An aspartate on a helix of the archaeal signal recognition particle 19 kDa protein stands out in this binding site, its negative charge surrounded by side chains from an antibody's heavy chain. Further along the helix come an isoleucine, a serine and a lysine, and beside it runs a strand with hydrophobic side chains.

Target sequence: MSSKKPTVIYPEYFDVRLKRSEGRKVPASEAVKSPNIDELSIILSKLGCDFSISESRHPSNWASSKGCLKVNAQFSKTQLLHKLGAGLKELRKTN

Starting antibody Fv: VH: QVQLVESGGGLVKPGGSLRLSCAASGFDFSKNFMTWIRQAPGQGLEWVSYILRSGKQTYYADSVKGRFTISRDNAKNSLFLQMNSLRVEDTAVYYCARRTPQQYVDVWGQGTTVTVSS VL: DIQMTQSPSSLSASVGDRVTITCRASQSINKHLNWYQQKPGKAPKLLIYAASKLQSGVPSRFSGSGSGTDFTLTISSLQPEDFATYYCQQSYGYVPVTFGQGTRLEIK

Predicted starting complex, target first:
């Protein structure tokens, strides 16, 4: 039975309004205004990832009461962040 | 028991308006994605509109964009579809439905009938 | 938009028959293909999701297969309650999701 720890993804990682020092983890070209859990879940589903939605807050940002996603993926965290950022940009084009 | 119950259908003239309601029970409505799907008489299924959990992001089929507005009231476990500038081709049974995060529909209401006729 | 084409549009079969219905997507949708059953005057009911996963409460005589563009719903031994219209639906596009035109299964 695997004890692999899931990758924790916060919406703040992709928020173009935040500085890197404030928790953004992707370049502005891979970020959007006010990213949310629901959008990220759509992208994770399209990637075929197992994931769950958690109400746990980002430890360093009380505004992150939006929760997080716990992802079991074969990608590195860096690869996953890039895929999610690109996915957010694409998802926002269809709206 | 998980249940979706639509109401508000009826007969309306072209150019008129109707507001559909959907009452949800048996699950945590506020944590679930919701959608409207319709079926014209003798025809297949057509997606109409989709709303994310907060109600702030909404999506529409091209055939209804600009005329229909989806909304939700999470405190009242309710989903709505405001239909304006109705056309004969909007005649259908309208289903309230729940989408999973994986984007398939796992719960359907019984439907409410909208007839647009002069 | 991703178009879904079902085949056949209708068929007649007898109780006990093995029935196969196919669905083709206009582009790859990986395994994001779902099957629904609809009886006259009733709402659709989910049968299969993720191409091959059986929804809770659905009899094991129903099975799904496929990936990419070509998908199949199989009923291994047709029962009287299985006479209905069947729809495939892709959920890869999320907005829009699209349905096949339906396959009507009738008693021979």
């Amino acid at each position: 039975m695997s004890s692999k720890k899931p990758t924790v993804i916060y919406p703040e990682y992709f928020d173009v309004r935040l500085k890197r020092s404030e928790g953004r983890k992707v370049p502005a070209s891979e970020a959007v205004k006010s990213p949310n859990i629901d959008e990220l879940s759509i992208i994770l589903s399209k990637l075929g990832c197992d994931f769950s939605i958690s109400e746990s807050r980002h430890p360093s940002n009380w505004a992150s009461s939006k929760g997080c996603l716990k992802v079991n993926a074969q990608f590195s965290k860096t690869q996953l962040l890039h895929k999610l950022g690109a996915g957010l940009k694409e998802l926002r084009k269809t709206n | 028991q998980v249940q979706l119950v639509e109401s508000g259908g009826g007969l309306v003239k072209p150019g008129g308006s109707l507001r559909l309601s959907c009452a949800a029970s048996g699950f945590d409505f506020s944590k679930n994605f919701m959608t409207w799907i319709r079926q014209a008489p003798g025809q297949g299924l057509e997606w109409v509109s989709y709303i994310l959990r907060s109600g702030k992001q909404t999506y529409y089929a091209d055939s209804v964009k600009g005329r229909f507005t989806i909304s939700r009231d999470n405190a009242k476990n309710s989903l709505f579809l405001q239909m304006n500038s109705l056309r004969v081709e909007d005649t259908a049974v309208y289903y309230c439905a729940r989408r999973t995060p994986q984007q398939y529909v796992d719960v359907w209401g019984q439907g409410t009938t909208v007839t647009v006729s002069s | 938009d991703i178009q879904m084409t079902q085949s056949p549009s209708s068929l007649s079969a007898s109780v006990g028959d093995r029935v196969t219905i196919t669905c083709r997507a206009s582009q790859s949708i990986n395994k994001h293909l779902n099957w629904y059953q609809q009886k006259p005057g009733k709402a659709p009911k989910l049968l299969i999701y993720a191409a091959s996963k059986l929804q809770s409460g659905v009899p094991s005589r129903f099975s799904g297969s496929g990936s990419g563009t070509d998908f199949t719903l199989t009923i291994s031994s047709l029962q009287p309650e299985d006479f209905a219209t069947y729809y495939c639906q892709q959920s890869y596009g999320y907005v829009p999701v699209t349905f096949g035109q339906g396959t009507r299964l009738e008693i021979k």

Every structure here, and every verdict on whether binding rises, falls or holds, is computed rather than measured. Binder residues carry HC (heavy chain) or LC (light chain), unmarked residues belong to the target, and numbering is sequential along each chain. Each mutant is built on the current lead and compared with it, beginning with the starting design.

LC Tyr92, in CDR-L3, rests against target Lys46. True or false: LC p.Tyr92Gln would favor binding?

Result: False; predicted binding is about the same. Glutamine still lies against Lys46 and adds a hydrogen bond to its backbone, so the ring appears dispensable. The starting design stays.

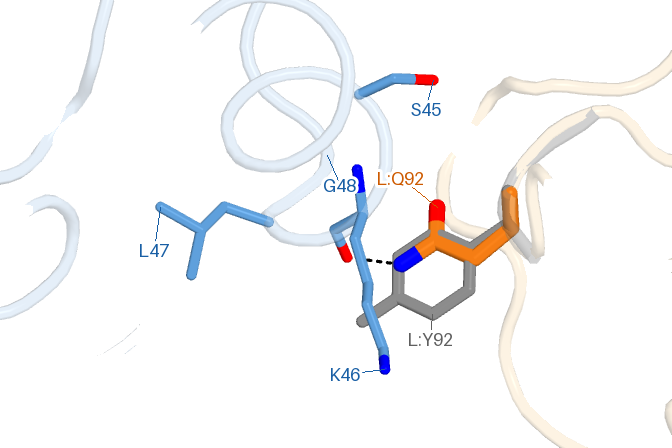
LC p.Tyr92Gln, with the old binder overlaid on the new pose, shows the old side chain in gray, the new in orange and target Ser45 to Gly48 in blue. Throughout, dashed lines are the polar contacts of just the one model drawn; a bond that most other predictions lack is treated as absent in the text.

HC Phe33, in CDR-H1, leans on that aspartate, Asp38. Does HC p.Phe33Ala compromise recognition of the target?

Result: No, modelled recognition is essentially unaffected, and the lead stands. Alanine hardly reaches Asp38, and LC Tyr92 loses touch with Lys46, suggesting that neither contact contributes much here.

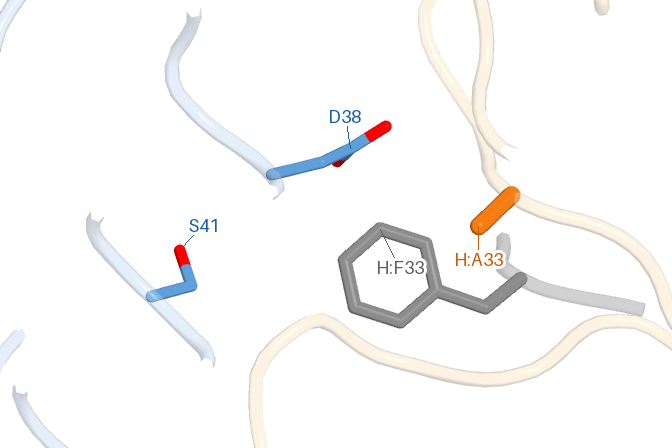
HC p.Phe33Ala is shown beside target Asp38 and Ser41.

HC Arg53, in CDR-H2, lies against Asp38, forming a salt bridge through its side chain and a hydrogen bond through its backbone. Would you expect HC p.Arg53Tyr to loosen the binder's hold?

Result: Yes, the predicted hold loosens greatly. The model cannot place this mutant reliably, but a neutral ring offers no salt bridge, which is the likely cost.

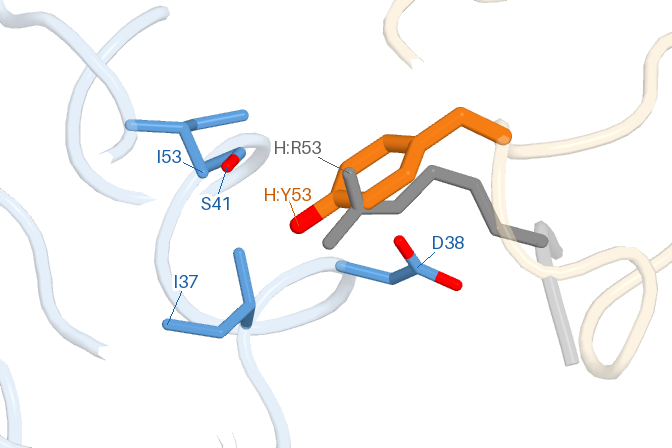
HC p.Arg53Tyr is shown with target Ile37, Asp38, Ser41 and Ile53.

HC p.Arg53Gly removes the side chain facing Asp38 while leaving a backbone able to hydrogen-bond. Is it an upgrade?

Result: No, a large predicted downgrade, again without a dependable structure. Since both a bulky residue and a tiny one fare badly, the missing arginine chemistry is a better explanation than crowding.

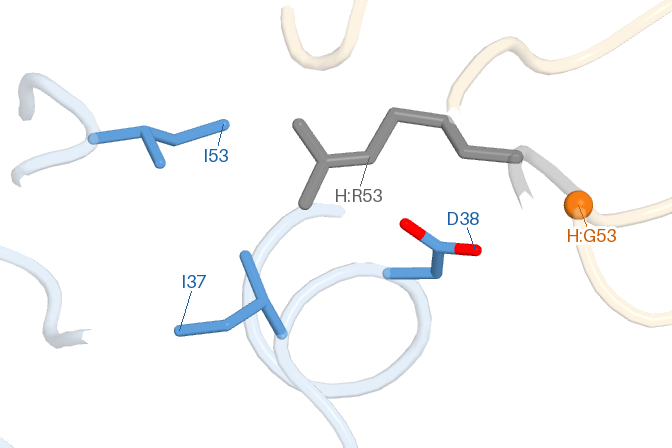
HC p.Arg53Gly is shown with target Ile37, Asp38 and Ile53.

Next door, HC Leu52 touches Asp38 and Ile42. True or false: HC p.Leu52Tyr would favor binding?

Result: False; computed binding barely moves, and leucine stays. Tyrosine keeps those contacts and reaches Glu39, while HC Lys31 gains a salt bridge to Glu55 and HC Arg53 meets Ile37. However, HC Gln57 loses its hydrogen bonds to Asn36 and Glu39, so gains and losses may cancel.

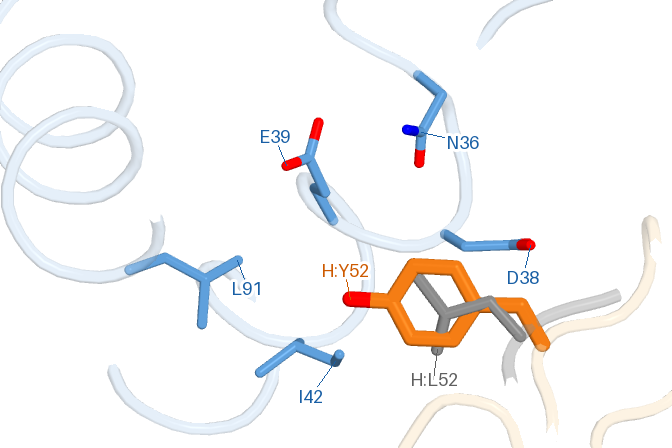
HC p.Leu52Tyr is shown among target Asp38, Glu39 and Ile42.

HC p.Leu52Glu puts a carboxylate in place of the same leucine against Asp38 and Ile42. Does it compromise recognition?

Result: Yes, predicted recognition suffers, and the bound arrangement is uncertain. Because the larger tyrosine fits, charge is the probable trouble: Asp38 and Glu39 would repel another acid.

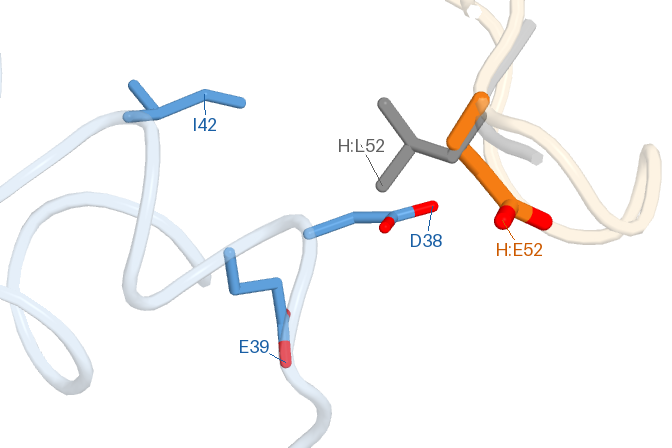
HC p.Leu52Glu is shown with target Asp38, Glu39 and Ile42.

HC Pro101, in CDR-H3, contacts Phe51 on the target's strand. Would you expect HC p.Pro101Leu to loosen the hold?

Result: No, it tightens the predicted hold, and this mutant becomes the current lead. Leucine keeps Phe51 and extends to Ile53, plausibly shielding more of this hydrophobic patch from water.

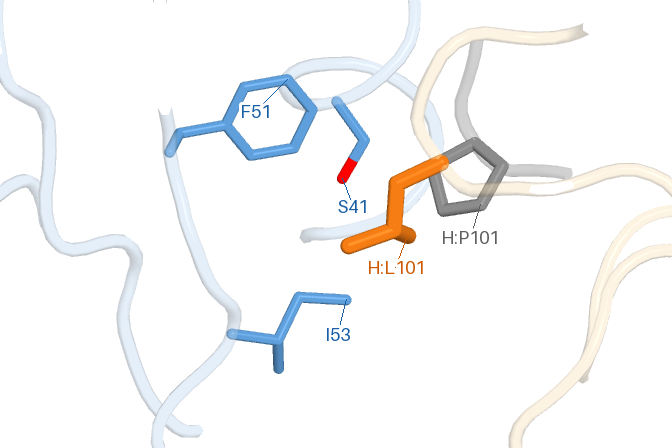
HC p.Pro101Leu is shown with target Ser41, Phe51 and Ile53.

In this new lead, HC p.Arg53Ser swaps the salt-bridge partner of Asp38 for a small hydroxyl side chain. Is that an upgrade?

Result: No, a steep computed downgrade. The binder shifts, the serine hydrogen-bonds to Ser45 instead, and HC Gln57 loses its bond to Asn36. The arginine may therefore help position the whole antibody along the helix.

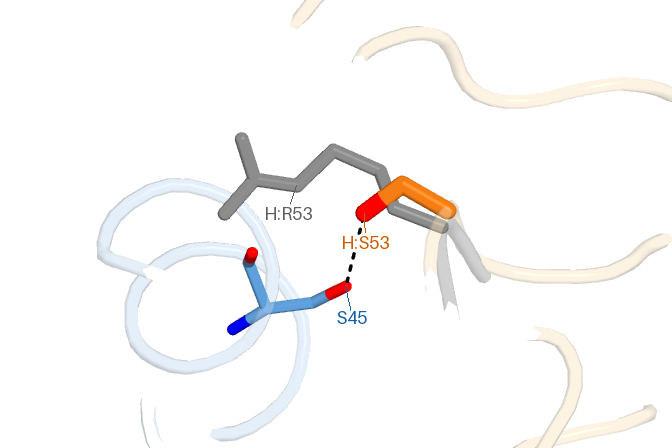
HC p.Arg53Ser is shown by target Ser45, with the old binder overlaid on the new pose.

HC Gln103, in CDR-H3, only grazes Ile42 and Ser45. True or false: HC p.Gln103Tyr would favor binding?

Result: False; it is predicted to disfavor binding strongly. Tyrosine does settle against Ile42, so the contacts do not explain the loss.

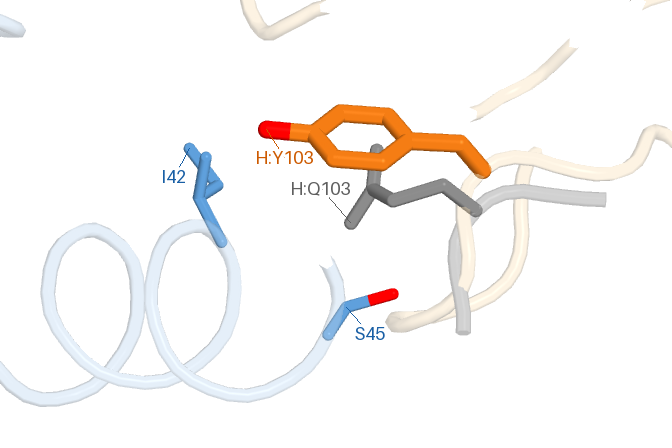
HC p.Gln103Tyr is shown with target Ile42 and Ser45.

HC Arg53 pairs with Asp38, the backbone of HC Gln102 hydrogen-bonds to Ser45, and LC Tyr94 in CDR-L3 covers Ile42 and Leu91. Does HC p.Arg53Trp + HC p.Gln102Tyr + LC p.Tyr94Leu compromise recognition?

Result: Yes, modelled recognition is severely compromised, and no trustworthy placement emerges. Losing the arginine could suffice, judging from the single mutants, but the other changes cannot be assessed separately.

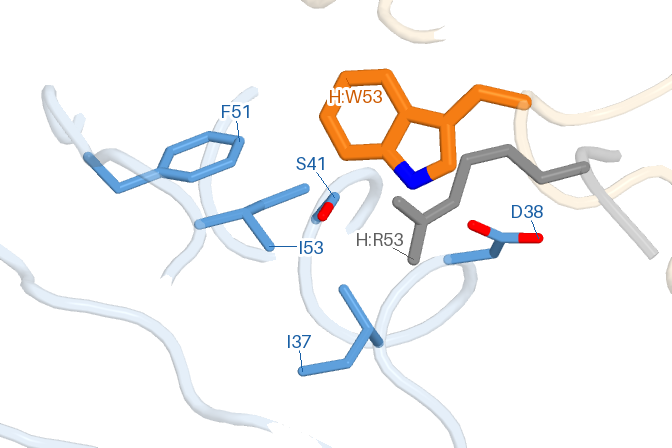
HC p.Arg53Trp is shown with target Asp38, Ser41, Phe51 and Ile53.

HC p.Arg53Lys + HC p.Thr58Gln + LC p.Tyr94Trp keeps a positive charge opposite Asp38, replaces a CDR-H2 threonine that brushes Asn95, and enlarges the ring over Ile42 and Leu91. Would you expect a looser hold?

Result: Yes, the predicted hold loosens. Lysine retains the backbone bond and packing with Asp38 but makes no salt bridge, and HC Gln57 loses its hydrogen bonds. Tryptophan additionally reaches Ile43, Lys46 and Glu90. The extra packing apparently cannot repay the lost polar contacts, though no single change can be blamed.

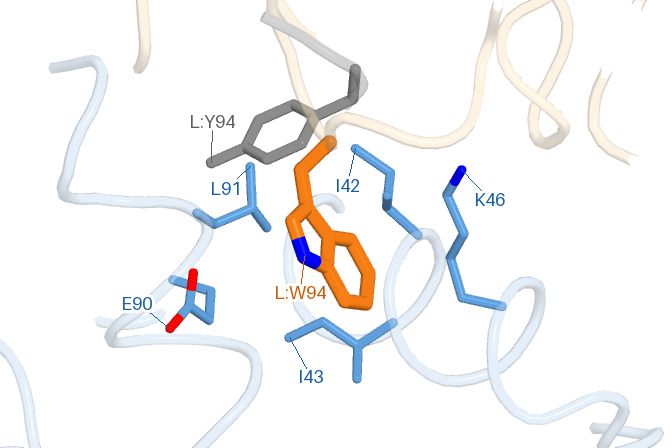
LC p.Tyr94Trp is shown with target Ile42, Ile43, Lys46, Glu90 and Leu91, the old binder overlaid on the new pose.

LC His32, in CDR-L1, sits at the fringe of Ser45 and Lys46. Is LC p.His32Asn an upgrade?

Result: Yes, a predicted upgrade, carried forward alongside HC Leu101. Asparagine hydrogen-bonds to the backbone of Ser45. Its compact amide probably suits this end of the helix, where backbone carbonyls tend to be free for a partner.

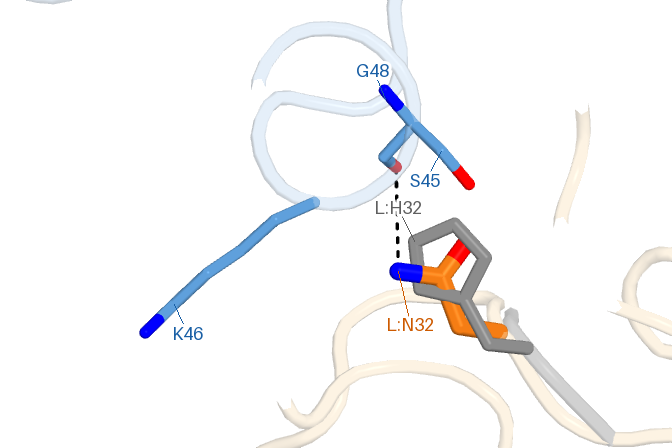
LC p.His32Asn is shown with target Ser45, Lys46 and Gly48.

HC Leu101 lies on Phe51 and Ile53. In CDR-L3, LC Ser91 skims Ser45, and LC Val97 has no lasting target contact. True or false: HC p.Leu101His + LC p.Ser91Thr + LC p.Val97Leu would favor binding?

Result: True; computed binding improves, and all three changes enter the current lead. Histidine keeps the strand contacts, adds Ser41 and hydrogen-bonds to Asp38, while its backbone takes over the Ser45 bond from HC Gln102. HC Phe33 and HC Gln103 close onto Ile42, and HC Tyr59 onto Thr94. A ring that both packs and hydrogen-bonds seems well suited between the strand and the aspartate. Still, the LC changes, though neither steadily touches the target, may contribute by shaping the loops.

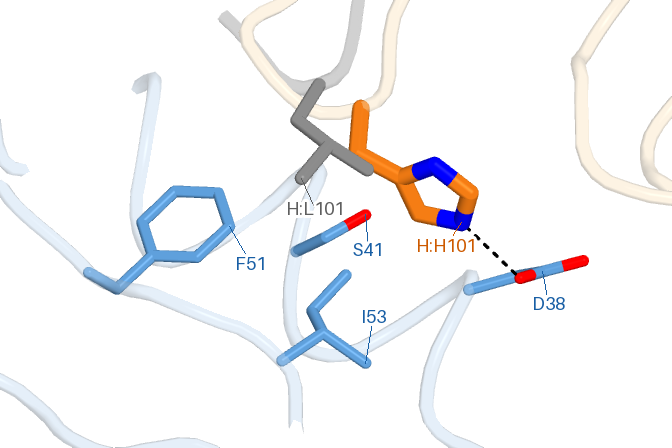
HC p.Leu101His is shown with target Asp38, Ser41, Phe51 and Ile53.

HC Arg53 now forms salt bridges with both Asp38 and Glu55, LC Asn32 bonds to the backbone of Lys46, and LC Tyr92 rests on that lysine. Does HC p.Arg53Ser + LC p.Asn32His + LC p.Tyr92Asp compromise recognition?

Result: Yes, predicted recognition falls sharply. Serine hydrogen-bonds to Asp38 and histidine to the Ser45 backbone, while new salt bridges join LC Asp92 to Lys46 and HC Lys31 to Glu55. But the arginine's bridges are gone, as is a bond from LC Asn30 to the Lys46 backbone. Charge pairs elsewhere seem unable to offset removing the arginine and undoing the earlier CDR-L1 gain.

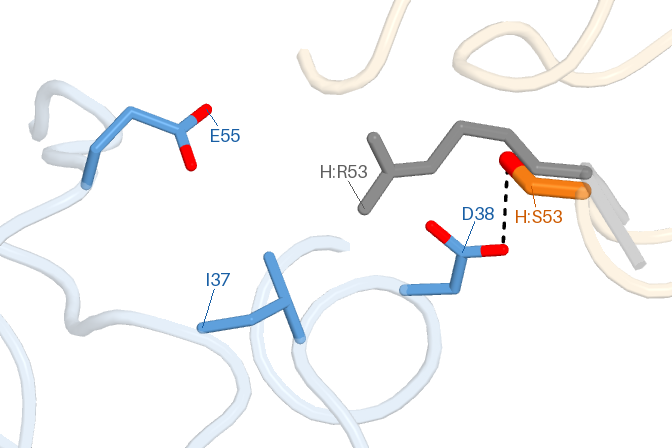
HC p.Arg53Ser is shown with target Ile37, Asp38 and Glu55.

HC His101 links Asp38 and Ser45 with the strand, HC Gln103 touches Ile42 and Ser45, and LC Tyr94 spans Ile42, Lys46, Glu90, Leu91 and Thr94. Would you expect HC p.His101Pro + HC p.Gln103Leu + LC p.Tyr94Met to loosen the hold?

Result: Yes, it loosens in the model. Proline retains only Phe51, leucine only Ile42, and methionine trades Thr94 for Ile43. The bonds from HC Gln57 to Glu39 and from LC Asn30 to Lys46 also vanish. Together, these nonpolar replacements probably sacrifice too much hydrogen bonding.

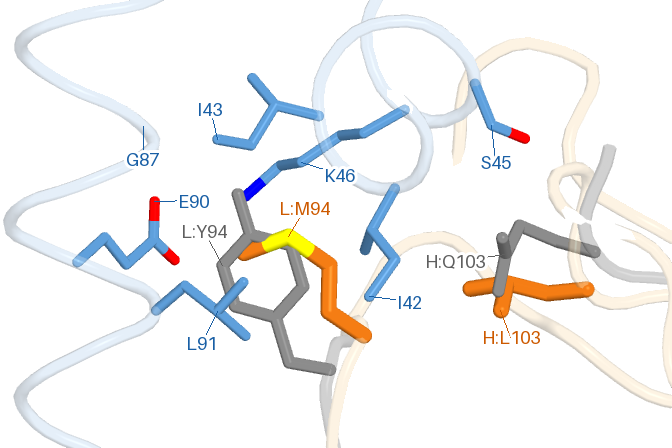
LC p.Tyr94Met and HC p.Gln103Leu are shown with target Ile42, Ile43, Ser45, Lys46, Glu90 and Leu91.

LC p.Tyr94Arg brings a positive charge to where the tyrosine touches Glu90, along with Ile42, Lys46, Leu91 and Thr94. Is it an upgrade?

Result: No, a predicted downgrade. Arginine forms a salt bridge with Glu90 and keeps Leu91 and Thr94, but abandons Ile42 and Lys46, while HC Tyr59 slips off Thr94. Covering this largely hydrophobic surface appears to be worth more than pairing with its acid.

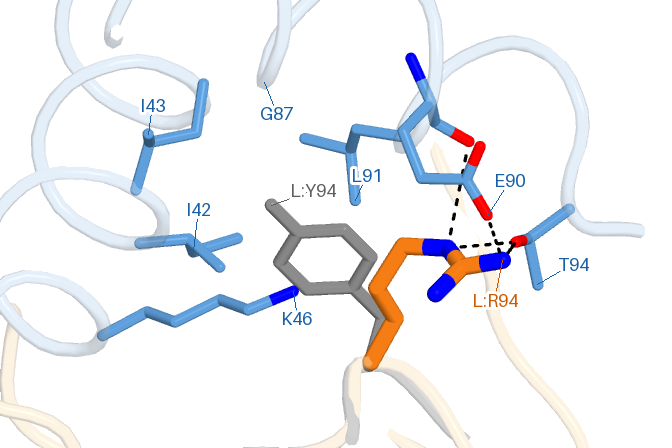
LC p.Tyr94Arg is shown with target Ile42, Lys46, Glu90, Leu91 and Thr94.

HC Arg53 engages Asp38 and Glu55, LC Asn30 in CDR-L1 bonds to the Lys46 backbone, and LC Tyr94 covers the patch around Ile42 and Leu91. True or false: HC p.Arg53Phe + LC p.Asn30Met + LC p.Tyr94Asp would favor binding?

Result: False; expected binding is far weaker, and the structure is too uncertain to read contacts from. Phenylalanine cannot form salt bridges, methionine lacks the amide, and aspartate would bring a negative charge near Glu90. Any of these could contribute.

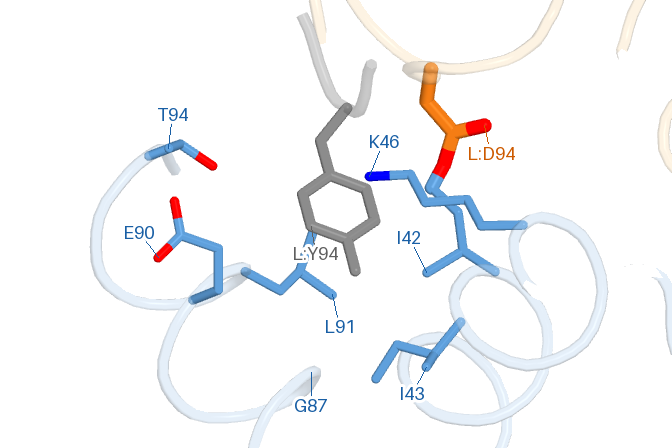
LC p.Tyr94Asp is shown with target Ile42, Lys46, Glu90, Leu91 and Thr94.

The best design overall differs from the start by HC p.Pro101His + LC p.His32Asn + LC p.Ser91Thr + LC p.Val97Leu. It is predicted to bind far better than the start, and its interface is modelled with confidence.

Final sequence: VH: QVQLVESGGGLVKPGGSLRLSCAASGFDFSKNFMTWIRQAPGQGLEWVSYILRSGKQTYYADSVKGRFTISRDNAKNSLFLQMNSLRVEDTAVYYCARRTHQQYVDVWGQGTTVTVSS VL: DIQMTQSPSSLSASVGDRVTITCRASQSINKNLNWYQQKPGKAPKLLIYAASKLQSGVPSRFSGSGSGTDFTLTISSLQPEDFATYYCQQTYGYVPLTFGQGTRLEIK

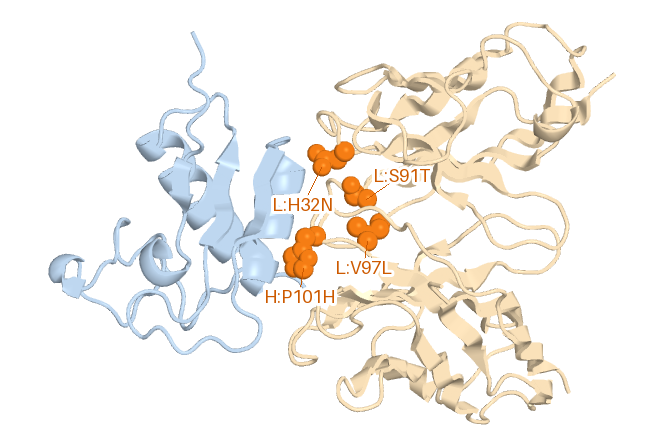
The whole final complex shows the target in pale blue and the binder in pale orange, with side chains that differ from the start as orange spheres.

What, then, does this target want? Above all, the predictions favor HC Arg53, paired with Asp38 and Glu55. Every mutant lacking it fares worse, including a combination with lysine there. At HC position 101 they favor a side chain that reaches both Phe51 and Ile53. Leucine does this, and histidine, tested together with LC Thr91 and LC Leu97, also bonds to Asp38.

On the light chain, the predictions favor a small amide, LC Asn32, against the backbone of Ser45 or Lys46, and the broad, neutral ring of LC Tyr94 over Ile42 and Leu91. Hydrogen bonds from HC Gln57 and LC Asn30 accompany the best design, although neither is tested alone. In the starting design there is latitude for HC Ala33, HC Tyr52 or LC Gln92.

The predictions argue against an acid at HC position 52, tyrosine at HC position 103 and a charged side chain in place of LC Tyr94. They also caution against judging a change by the contact it adds, since added packing and new salt bridges both appear in mutants expected to bind worse.